# Shaping an antibody against a PepSY domain protein

The starting design is an antibody Fv, modelled with its loops spread across the strands and adjoining loops of a PepSY domain-containing protein from Cardiobacterium.

Target: MQKILLTALFAASFSAVAAPVNSEDAAFAAALAALEKHKLTSLKTECLFFDAAEEGDNYQINVHEKHDATCGGDPNTAPRLFTLTVAKADGKVSVDDPVSGETRVLE

Starting design: VH: EVQLVESGAEVKKPGSSVKVSCKASGYSITSHIMHWVRQAPGQGLEWMGGIFLLFDKAYYAQKFQGRVTITADESTSTAYMELSSLRSEDTAVYYCARDRGGNGTGMDVWGQGTTVTVSS VL: QSALTQPASVSGSLGQSVTISCTGTSSDIGRNSYVSWYQQHPGKAPNLMIYETYRAPGVSNRFSGSKSGNTASLTISGLQAEDEADYYCSSFAPGSDPVFGGGTKLTVL

Predicted complex (target, then binder):
Amino acid sequence: MQKILLTALFAASFSAVAAPVNSEDAAFAAALAALEKHKLTSLKTECLFFDAAEEGDNYQINVHEKHDATCGGDPNTAPRLFTLTVAKADGKVSVDDPVSGETRVLE
Amino acid sequence: EVQLVESGAEVKKPGSSVKVSCKASGYSITSHIMHWVRQAPGQGLEWMGGIFLLFDKAYYAQKFQGRVTITADESTSTAYMELSSLRSEDTAVYYCARDRGGNGTGMDVWGQGTTVTVSS
Amino acid sequence: QSALTQPASVSGSLGQSVTISCTGTSSDIGRNSYVSWYQQHPGKAPNLMIYETYRAPGVSNRFSGSKSGNTASLTISGLQAEDEADYYCSSFAPGSDPVFGGGTKLTVL
Repeated sequence: MQKILLTALFAASFSAVAAPVNSEDAAFAAALAALEKHKLTSLKTECLFFDAAEEGDNYQINVHEKHDATCGGDPNTAPRLFTLTVAKADGKVSVDDPVSGETRVLE
Repeated sequence: EVQLVESGAEVKKPGSSVKVSCKASGYSITSHIMHWVRQAPGQGLEWMGGIFLLFDKAYYAQKFQGRVTITADESTSTAYMELSSLRSEDTAVYYCARDRGGNGTGMDVWGQGTTVTVSS
Repeated sequence: QSALTQPASVSGSLGQSVTISCTGTSSDIGRNSYVSWYQQHPGKAPNLMIYETYRAPGVSNRFSGSKSGNTASLTISGLQAEDEADYYCSSFAPGSDPVFGGGTKLTVL
């Protein structure tokens, strides 16, 4: 009895481990979490929008400025700020160093 | 409101060093490149280098490699540029400028500039 | 540093349009580069006007940016006296240092 309960408790903690990403929605959620955690922009999240494309072993998440009455800017435009890459295998998010061009995984 | 406030004007002798500070407010200096750009009297803008704390990296224009050191202190939200072995041709206004983010999409906030005069 | 080539000066009359060019190599102005434009009045810090082809916040719709081949262009329509300033282009790409053009003095006649 006691052995089964202890094993089930520790097995439940497995859900905290990074998981594969197999959809654009899951890729977007991973990218948004990394963007917020690492404060990749000073723009409020409500003033961003995203598009996603599947590319090989990754999803490419383009981050754009949202221009409207609340966020300001020219409402006919939505400039791209940067792109986040989400690995399908483990959901890790990366971004390129804009000066060196080296890719960095965001923890 | 995002602001960059630089340290005051400096008068220096040749061979000495200068360290200019740039205090940022209204945003996190970790998530944006802070650039350093100078402008000699009557001349154009010249990029010297920058720092991106997200990648824990400082970048230097080849012309200034070995003479410039760029650092930042997150706890005080302050970036620094130190230029050593000063010459008269280093007389310029020194600006800090925030990159708006992403892949270097533009310098959207500038400090007021620090005049450095190098004279014997 | 690599030079972005701008004309040293341009002029236009009040109410007219002018275009300032910025020419580089394909690596300076190509698809992987971000081109930006700055206005600088005497004694002031530069102001970001255009990033890529988009206006910076608060910038009049009289200012527009475009890019074709190895040339970026800043167009100012409906010239006003306060448009008289120095204008700099800049390019920035992963793996390269940011560079500025030599600057263009705009005179409003």

Numbering runs sequentially along each chain. Binder residues carry VH or VL, and all others are the target's. VH F55 lies against V95 through P98 and R104, VH R100 forms a salt bridge with E65, and VL F92 covers P98 and V99. Every structure and outcome here is computed, with nothing measured in a laboratory.

## Design 1

Problem: What happens when two side chains shrink, with VH L54G and VH R100S?

Solution: Predicted binding is about the same, so the start remains the working design. VH 54 gives up L40 and R104, and the E65 salt bridge disappears. New hydrogen bonds from VH S31 to the T41 and S42 backbone may compensate.

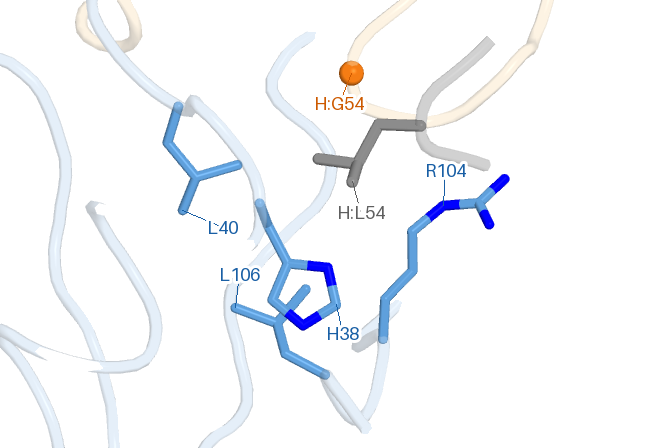
VH L54G near H38, L40 and R104, with the old side chain gray, the new residue orange and target residues blue. The close-ups each come from a single predicted structure, whose polar contacts are dashed; the text counts only contacts that most of the models share.

## Design 2

Problem: How do VH R100M, VH G104R and VL G95E fare together?

Solution: They weaken predicted binding and are dropped. Methionine cannot keep the E65 salt bridge, and two glycines acquire bulky charged side chains, one where the binder's backbone bonds to V99. The complex cannot be placed reliably, so the cause stays open.

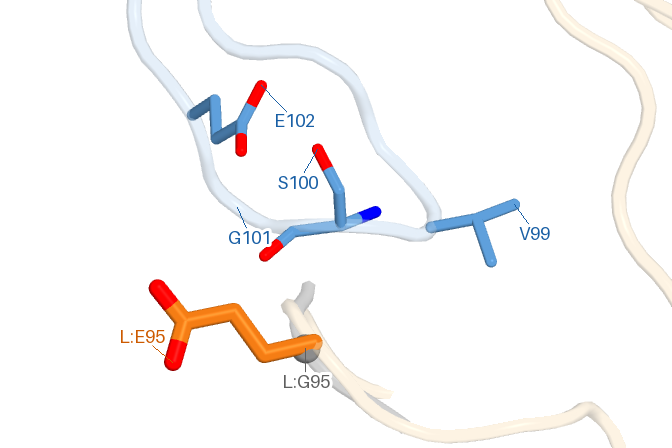
VL G95E, overlaid on the earlier pose, beside V99 through E102.

## Design 3

Problem: What follows from VH F55Q with VH R100K?

Solution: Predicted binding is weaker, and neither swap stays. No dependable pose emerges. Since lysine keeps the positive charge, the likelier cost is replacing the ring that lies across V95 through P98 with a polar amide.

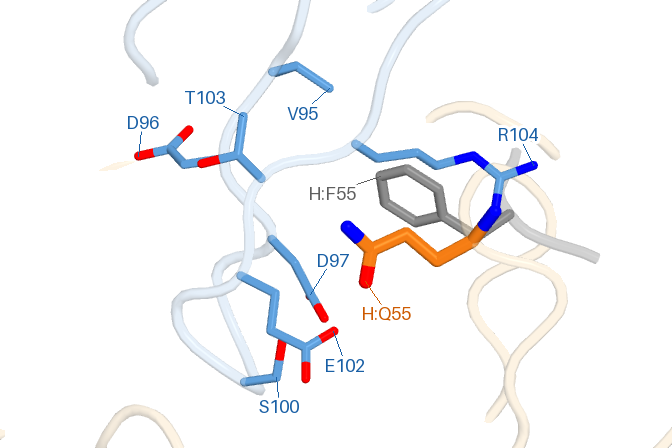
VH F55Q among V95, D96, D97 and R104.

## Design 4

Problem: Suppose we combine VH R100H and VH G102M: what changes?

Solution: Predicted binding holds level, and the working design stands. Histidine hydrogen-bonds to E65 and rests on L81, while methionine reaches a hydrophobic patch of L40, F82 and V95. Losing the salt bridge and the bond from VH H32 to S42 may offset that packing.

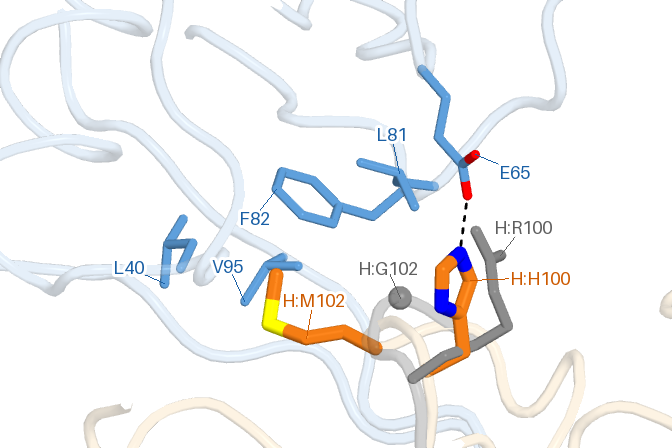
VH G102M and VH R100H with L40, E65, L81, F82 and V95.

## Design 5

Problem: What does VL D97P, in CDR-L3, do alone?

Solution: It leaves predicted binding essentially unchanged and is set aside. Aspartate has no steady target contact, and proline only grazes V99. Nearby, VL G95 trades its backbone bond with V99 for one with P98.

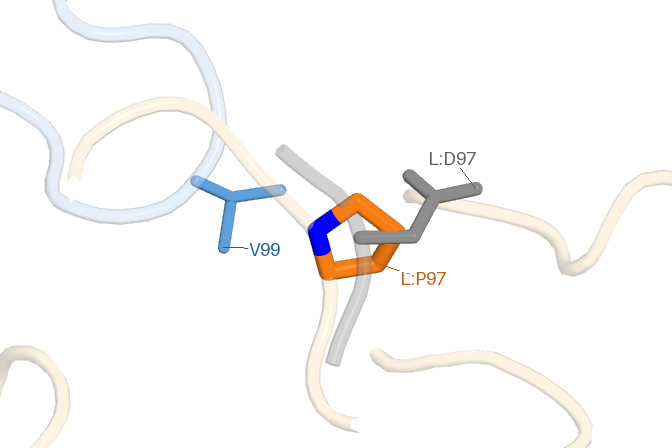
VL D97P beside V99.

## Design 6

Problem: How does the interface respond to two new charges, VH I33E and VH L54K?

Solution: Binding is predicted to be weaker, so both are discarded. The original side chains rest on P98 and L40. Burying charges against such nonpolar groups is plausibly costly, though there is no trustworthy pose to confirm it.

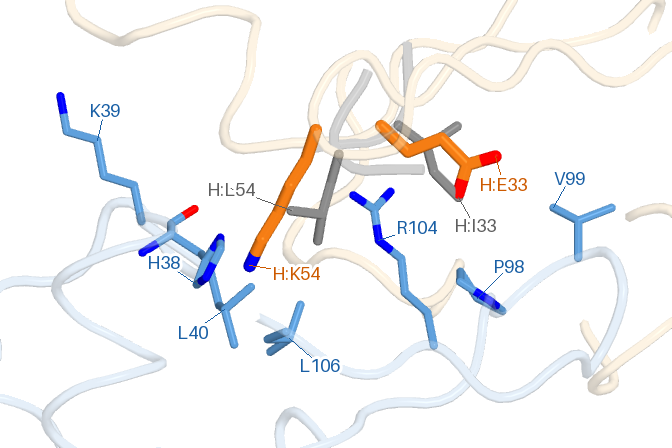
VH L54K and VH I33E, overlaid on the earlier pose, near L40, P98 and R104.

## Design 7

Problem: What comes of VH S28T, VH R100Y and VH G102F?

Solution: Predicted binding is stronger, and all three enter the working design. Tyrosine replaces the salt bridge with a hydrogen bond to E65 and lays its ring against E65 and L81. Phenylalanine meets F82 and V95, where glycine offered almost nothing. Threonine, like serine, only brushes K39, so the two CDR-H3 rings seem the likelier contributors, although neither is isolated.

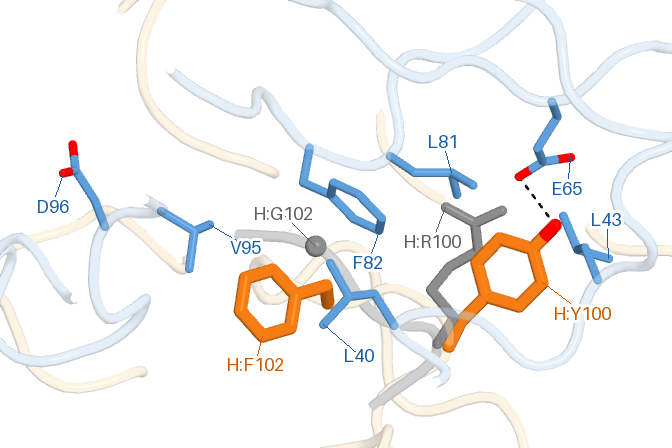
VH G102F and VH R100Y with E65, L81, F82 and V95.

## Design 8

Problem: What is the effect of VL P57F in CDR-L2?

Solution: This single swap strengthens predicted binding and is kept. Proline makes no lasting contact, whereas phenylalanine reaches H67 and G73. Glycine leaves a loop's backbone exposed, which probably gives the flat ring a surface to lie on.

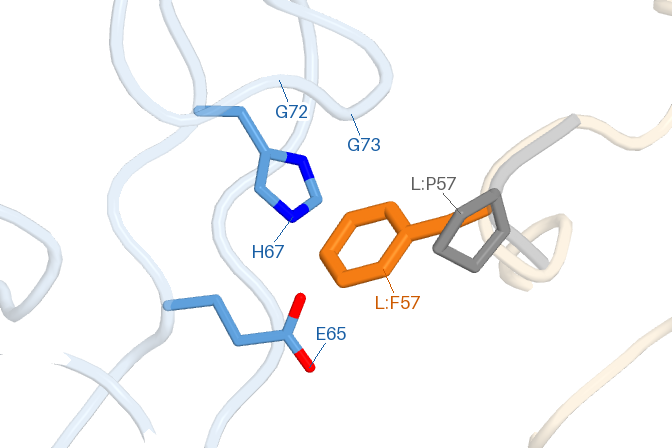
VL P57F near E65, H67, G72 and G73.

## Design 9

Problem: Where do VH H32S, VH I33V and VH N103F take us?

Solution: To weaker predicted binding, so none is kept. The shortened CDR-H1 side chains lose the S42 hydrogen bond and the P98 packing. Phenylalanine finds P98 and V99 but forfeits asparagine's bond to the L81 backbone. VH S31 and VH F52 also lose contacts, suggesting a wider disturbance.

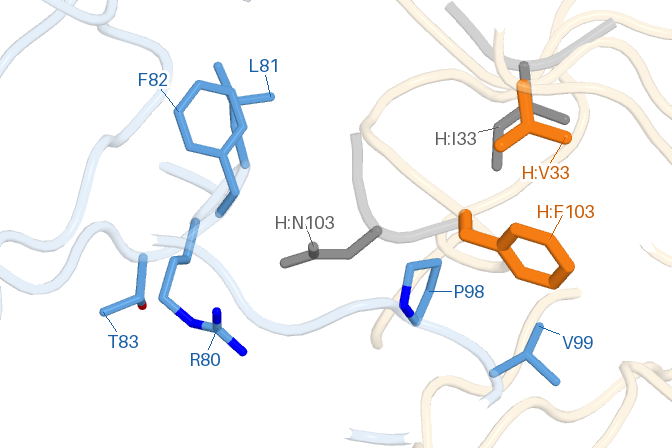
VH N103F and VH I33V around L81, F82, P98 and V99.

## Design 10

Problem: What about two close chemical relatives, VH N103D and VL F57Y?

Solution: Predicted binding weakens, and the working design stays. Aspartate exchanges the L81 backbone bond for a salt bridge with R80, while tyrosine loses H67 and scarcely reaches G73. The lost packing, the cost of stripping water from a new charge, or both may outweigh the bridge.

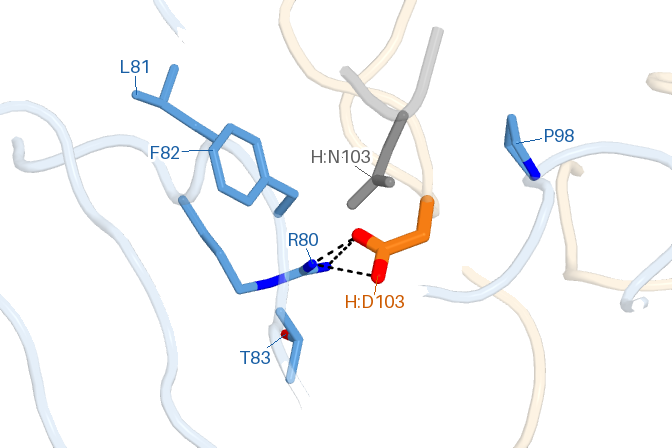
VH N103D beside R80, L81 and F82.

## Design 11

Problem: What results when VH F102L accompanies VL D97P?

Solution: The pair gives stronger predicted binding and is carried forward. Leucine touches L40, F82 and V95, just as phenylalanine does by this stage, and proline again skims V99. Elsewhere VH S31, VH L54 and VH F55 gain contacts with H38, L106 and D96 respectively, while two other hydrogen bonds go. Proline's neutral showing in design 5 hints that leucine matters more.

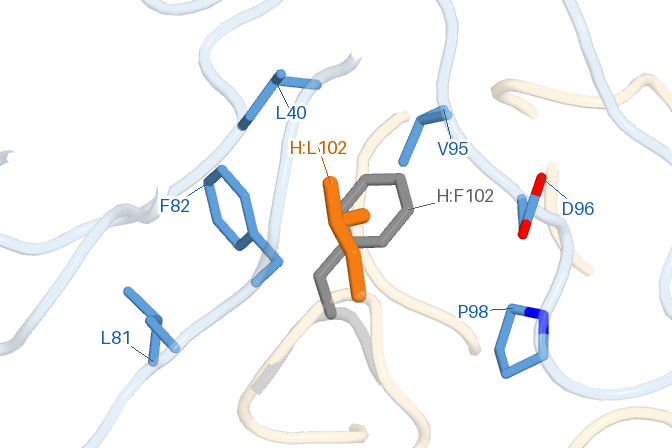
VH F102L among L40, F82 and V95.

## Design 12

Problem: How do VH T28S and VH Y100H compare with the working design?

Solution: Their predicted binding is weaker, so threonine and tyrosine remain. Serine still meets K39. Histidine keeps the E65 hydrogen bond but loses the packing against E65 and L81, which suggests that tyrosine's ring contributes alongside its hydroxyl.

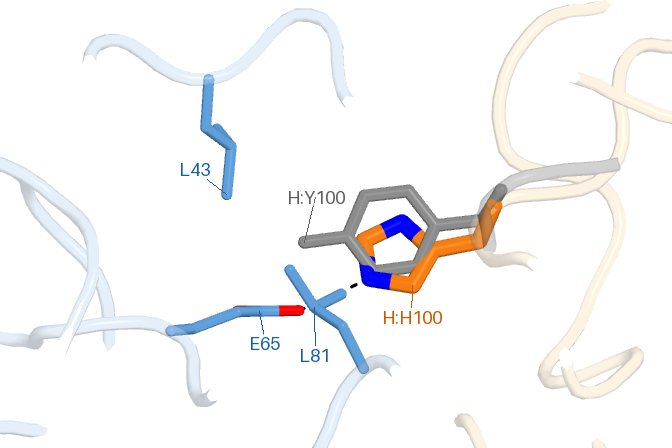
VH Y100H near L43, E65 and L81.

## Design 13

Problem: What if VH L102F restores the ring while VL P97 stays?

Solution: Predicted binding becomes weaker, and leucine is retained. This isolates a preference for leucine in this setting. Both residues contact L40, F82 and V95, so the contacts explain little, although VH S31 loses its bond to the H38 backbone. The smaller, branched side chain may simply fit more comfortably.

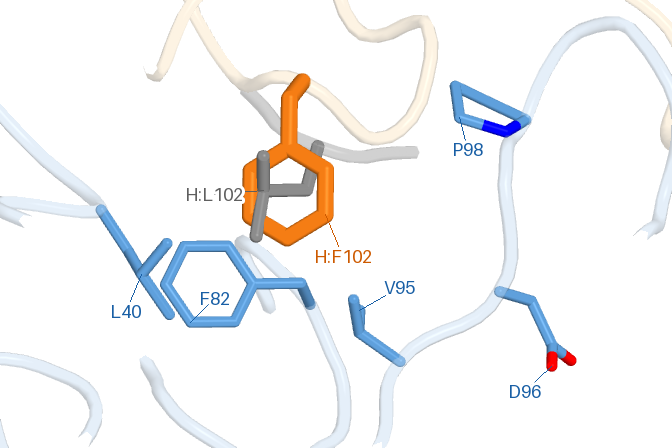
VH L102F with L40, F82 and V95.

## Design 14

Problem: What do VH N103S and VL A93P bring?

Solution: Stronger predicted binding, and both join the working design. Serine stays against F82 but gives up the L81 backbone bond, and proline, like alanine, hardly touches P98. No new contact accounts for the gain. Proline might stiffen CDR-L3, but the two effects cannot be separated.

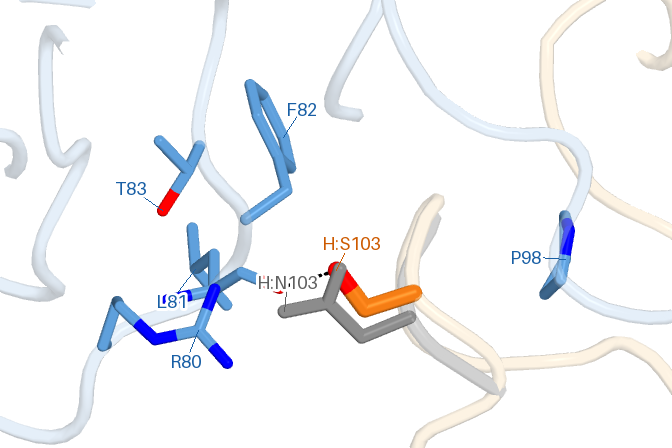
VH N103S beside L81, F82 and P98.

## Design 15

Problem: How do the conservative swaps VH I33M and VH R98K turn out?

Solution: Predicted binding is far weaker, and both are rejected. Lysine loses arginine's hydrogen bond to S42, while methionine only brushes V99, where isoleucine brushes P98 too. These small contact changes hardly explain so large a drop. The original residues may also support the shape of the binder's loops.

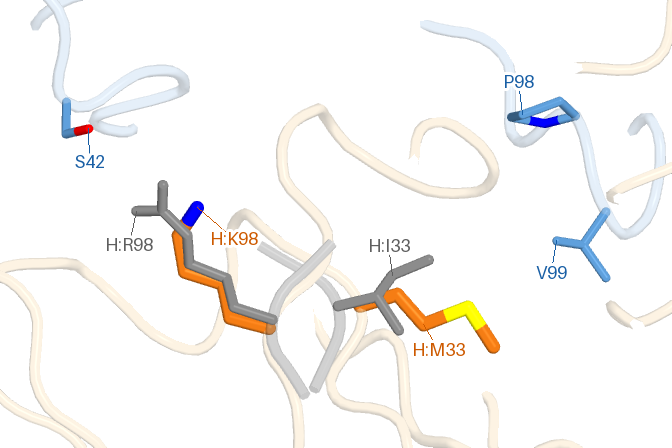
VH I33M and VH R98K with S42, P98 and V99.

## Design 16

Problem: What should we expect from VH F55P with VH S103T?

Solution: Much weaker predicted binding, leaving the working design as it is. Proline removes the ring lying on V95, D97 and R104 and constrains a backbone that bonds to R104, while threonine adds a methyl near F82. Without a reliable pose the cause is uncertain, but the echo of design 3 points toward VH F55.

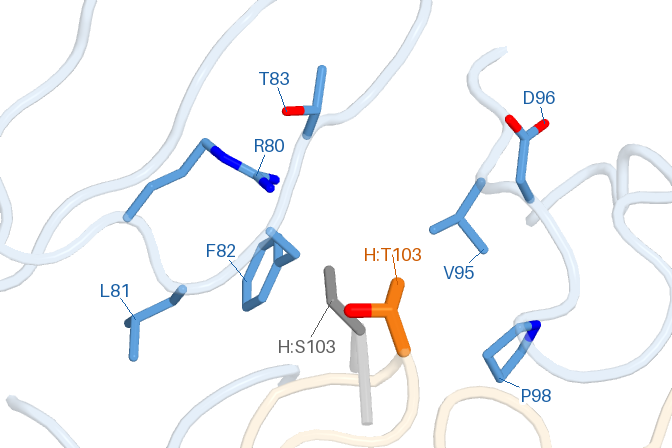
VH S103T near R80, L81, F82 and T83.

## What the target favors

Design 14 is the best overall. Its predicted binding is far stronger than the start's, with moderate confidence in the modelled interface. It carries VH S28T, VH R100Y, VH G102L, VH N103S, VL P57F, VL A93P and VL D97P.

Final design: VH: EVQLVESGAEVKKPGSSVKVSCKASGYTITSHIMHWVRQAPGQGLEWMGGIFLLFDKAYYAQKFQGRVTITADESTSTAYMELSSLRSEDTAVYYCARDYGLSGTGMDVWGQGTTVTVSS VL: QSALTQPASVSGSLGQSVTISCTGTSSDIGRNSYVSWYQQHPGKAPNLMIYETYRAFGVSNRFSGSKSGNTASLTISGLQAEDEADYYCSSFPPGSPPVFGGGTKLTVL

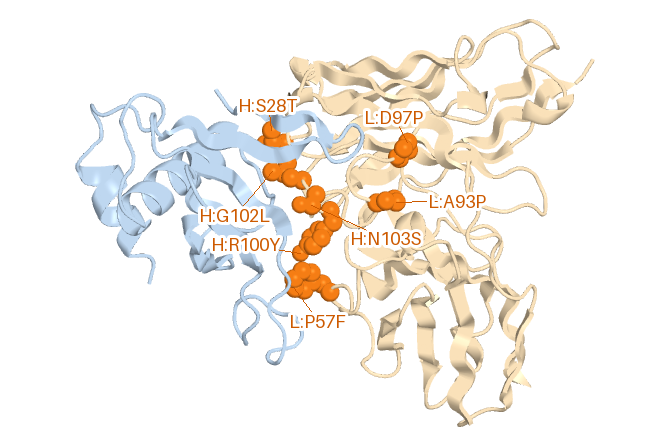
The final complex, with the target pale blue, the binder pale orange and side chains that differ from the start as orange spheres.

The predictions favor well-fitted nonpolar packing. The clearest cases are phenylalanine at VL 57, against H67 and the G72–G73 loop, and leucine over phenylalanine at VH 102, against L40 and F82. Combined swaps also support tyrosine at VH 100 for E65 and L81, phenylalanine at VH 55 for V95, D97 and R104, and a small serine at VH 103 together with VL P93.

Around these, the favored design keeps VL F92 on P98 and V99, and polar links from VH R98 to S42, VH Y59 to D97, VL Y34 to R80 and VL R55 to D74.

Although the evidence comes from grouped swaps, the predictions discourage replacing VH F55, VH I33 or VH R98, placing charges against L40 and P98, and putting aspartate or phenylalanine at VH 103 or tyrosine at VL 57.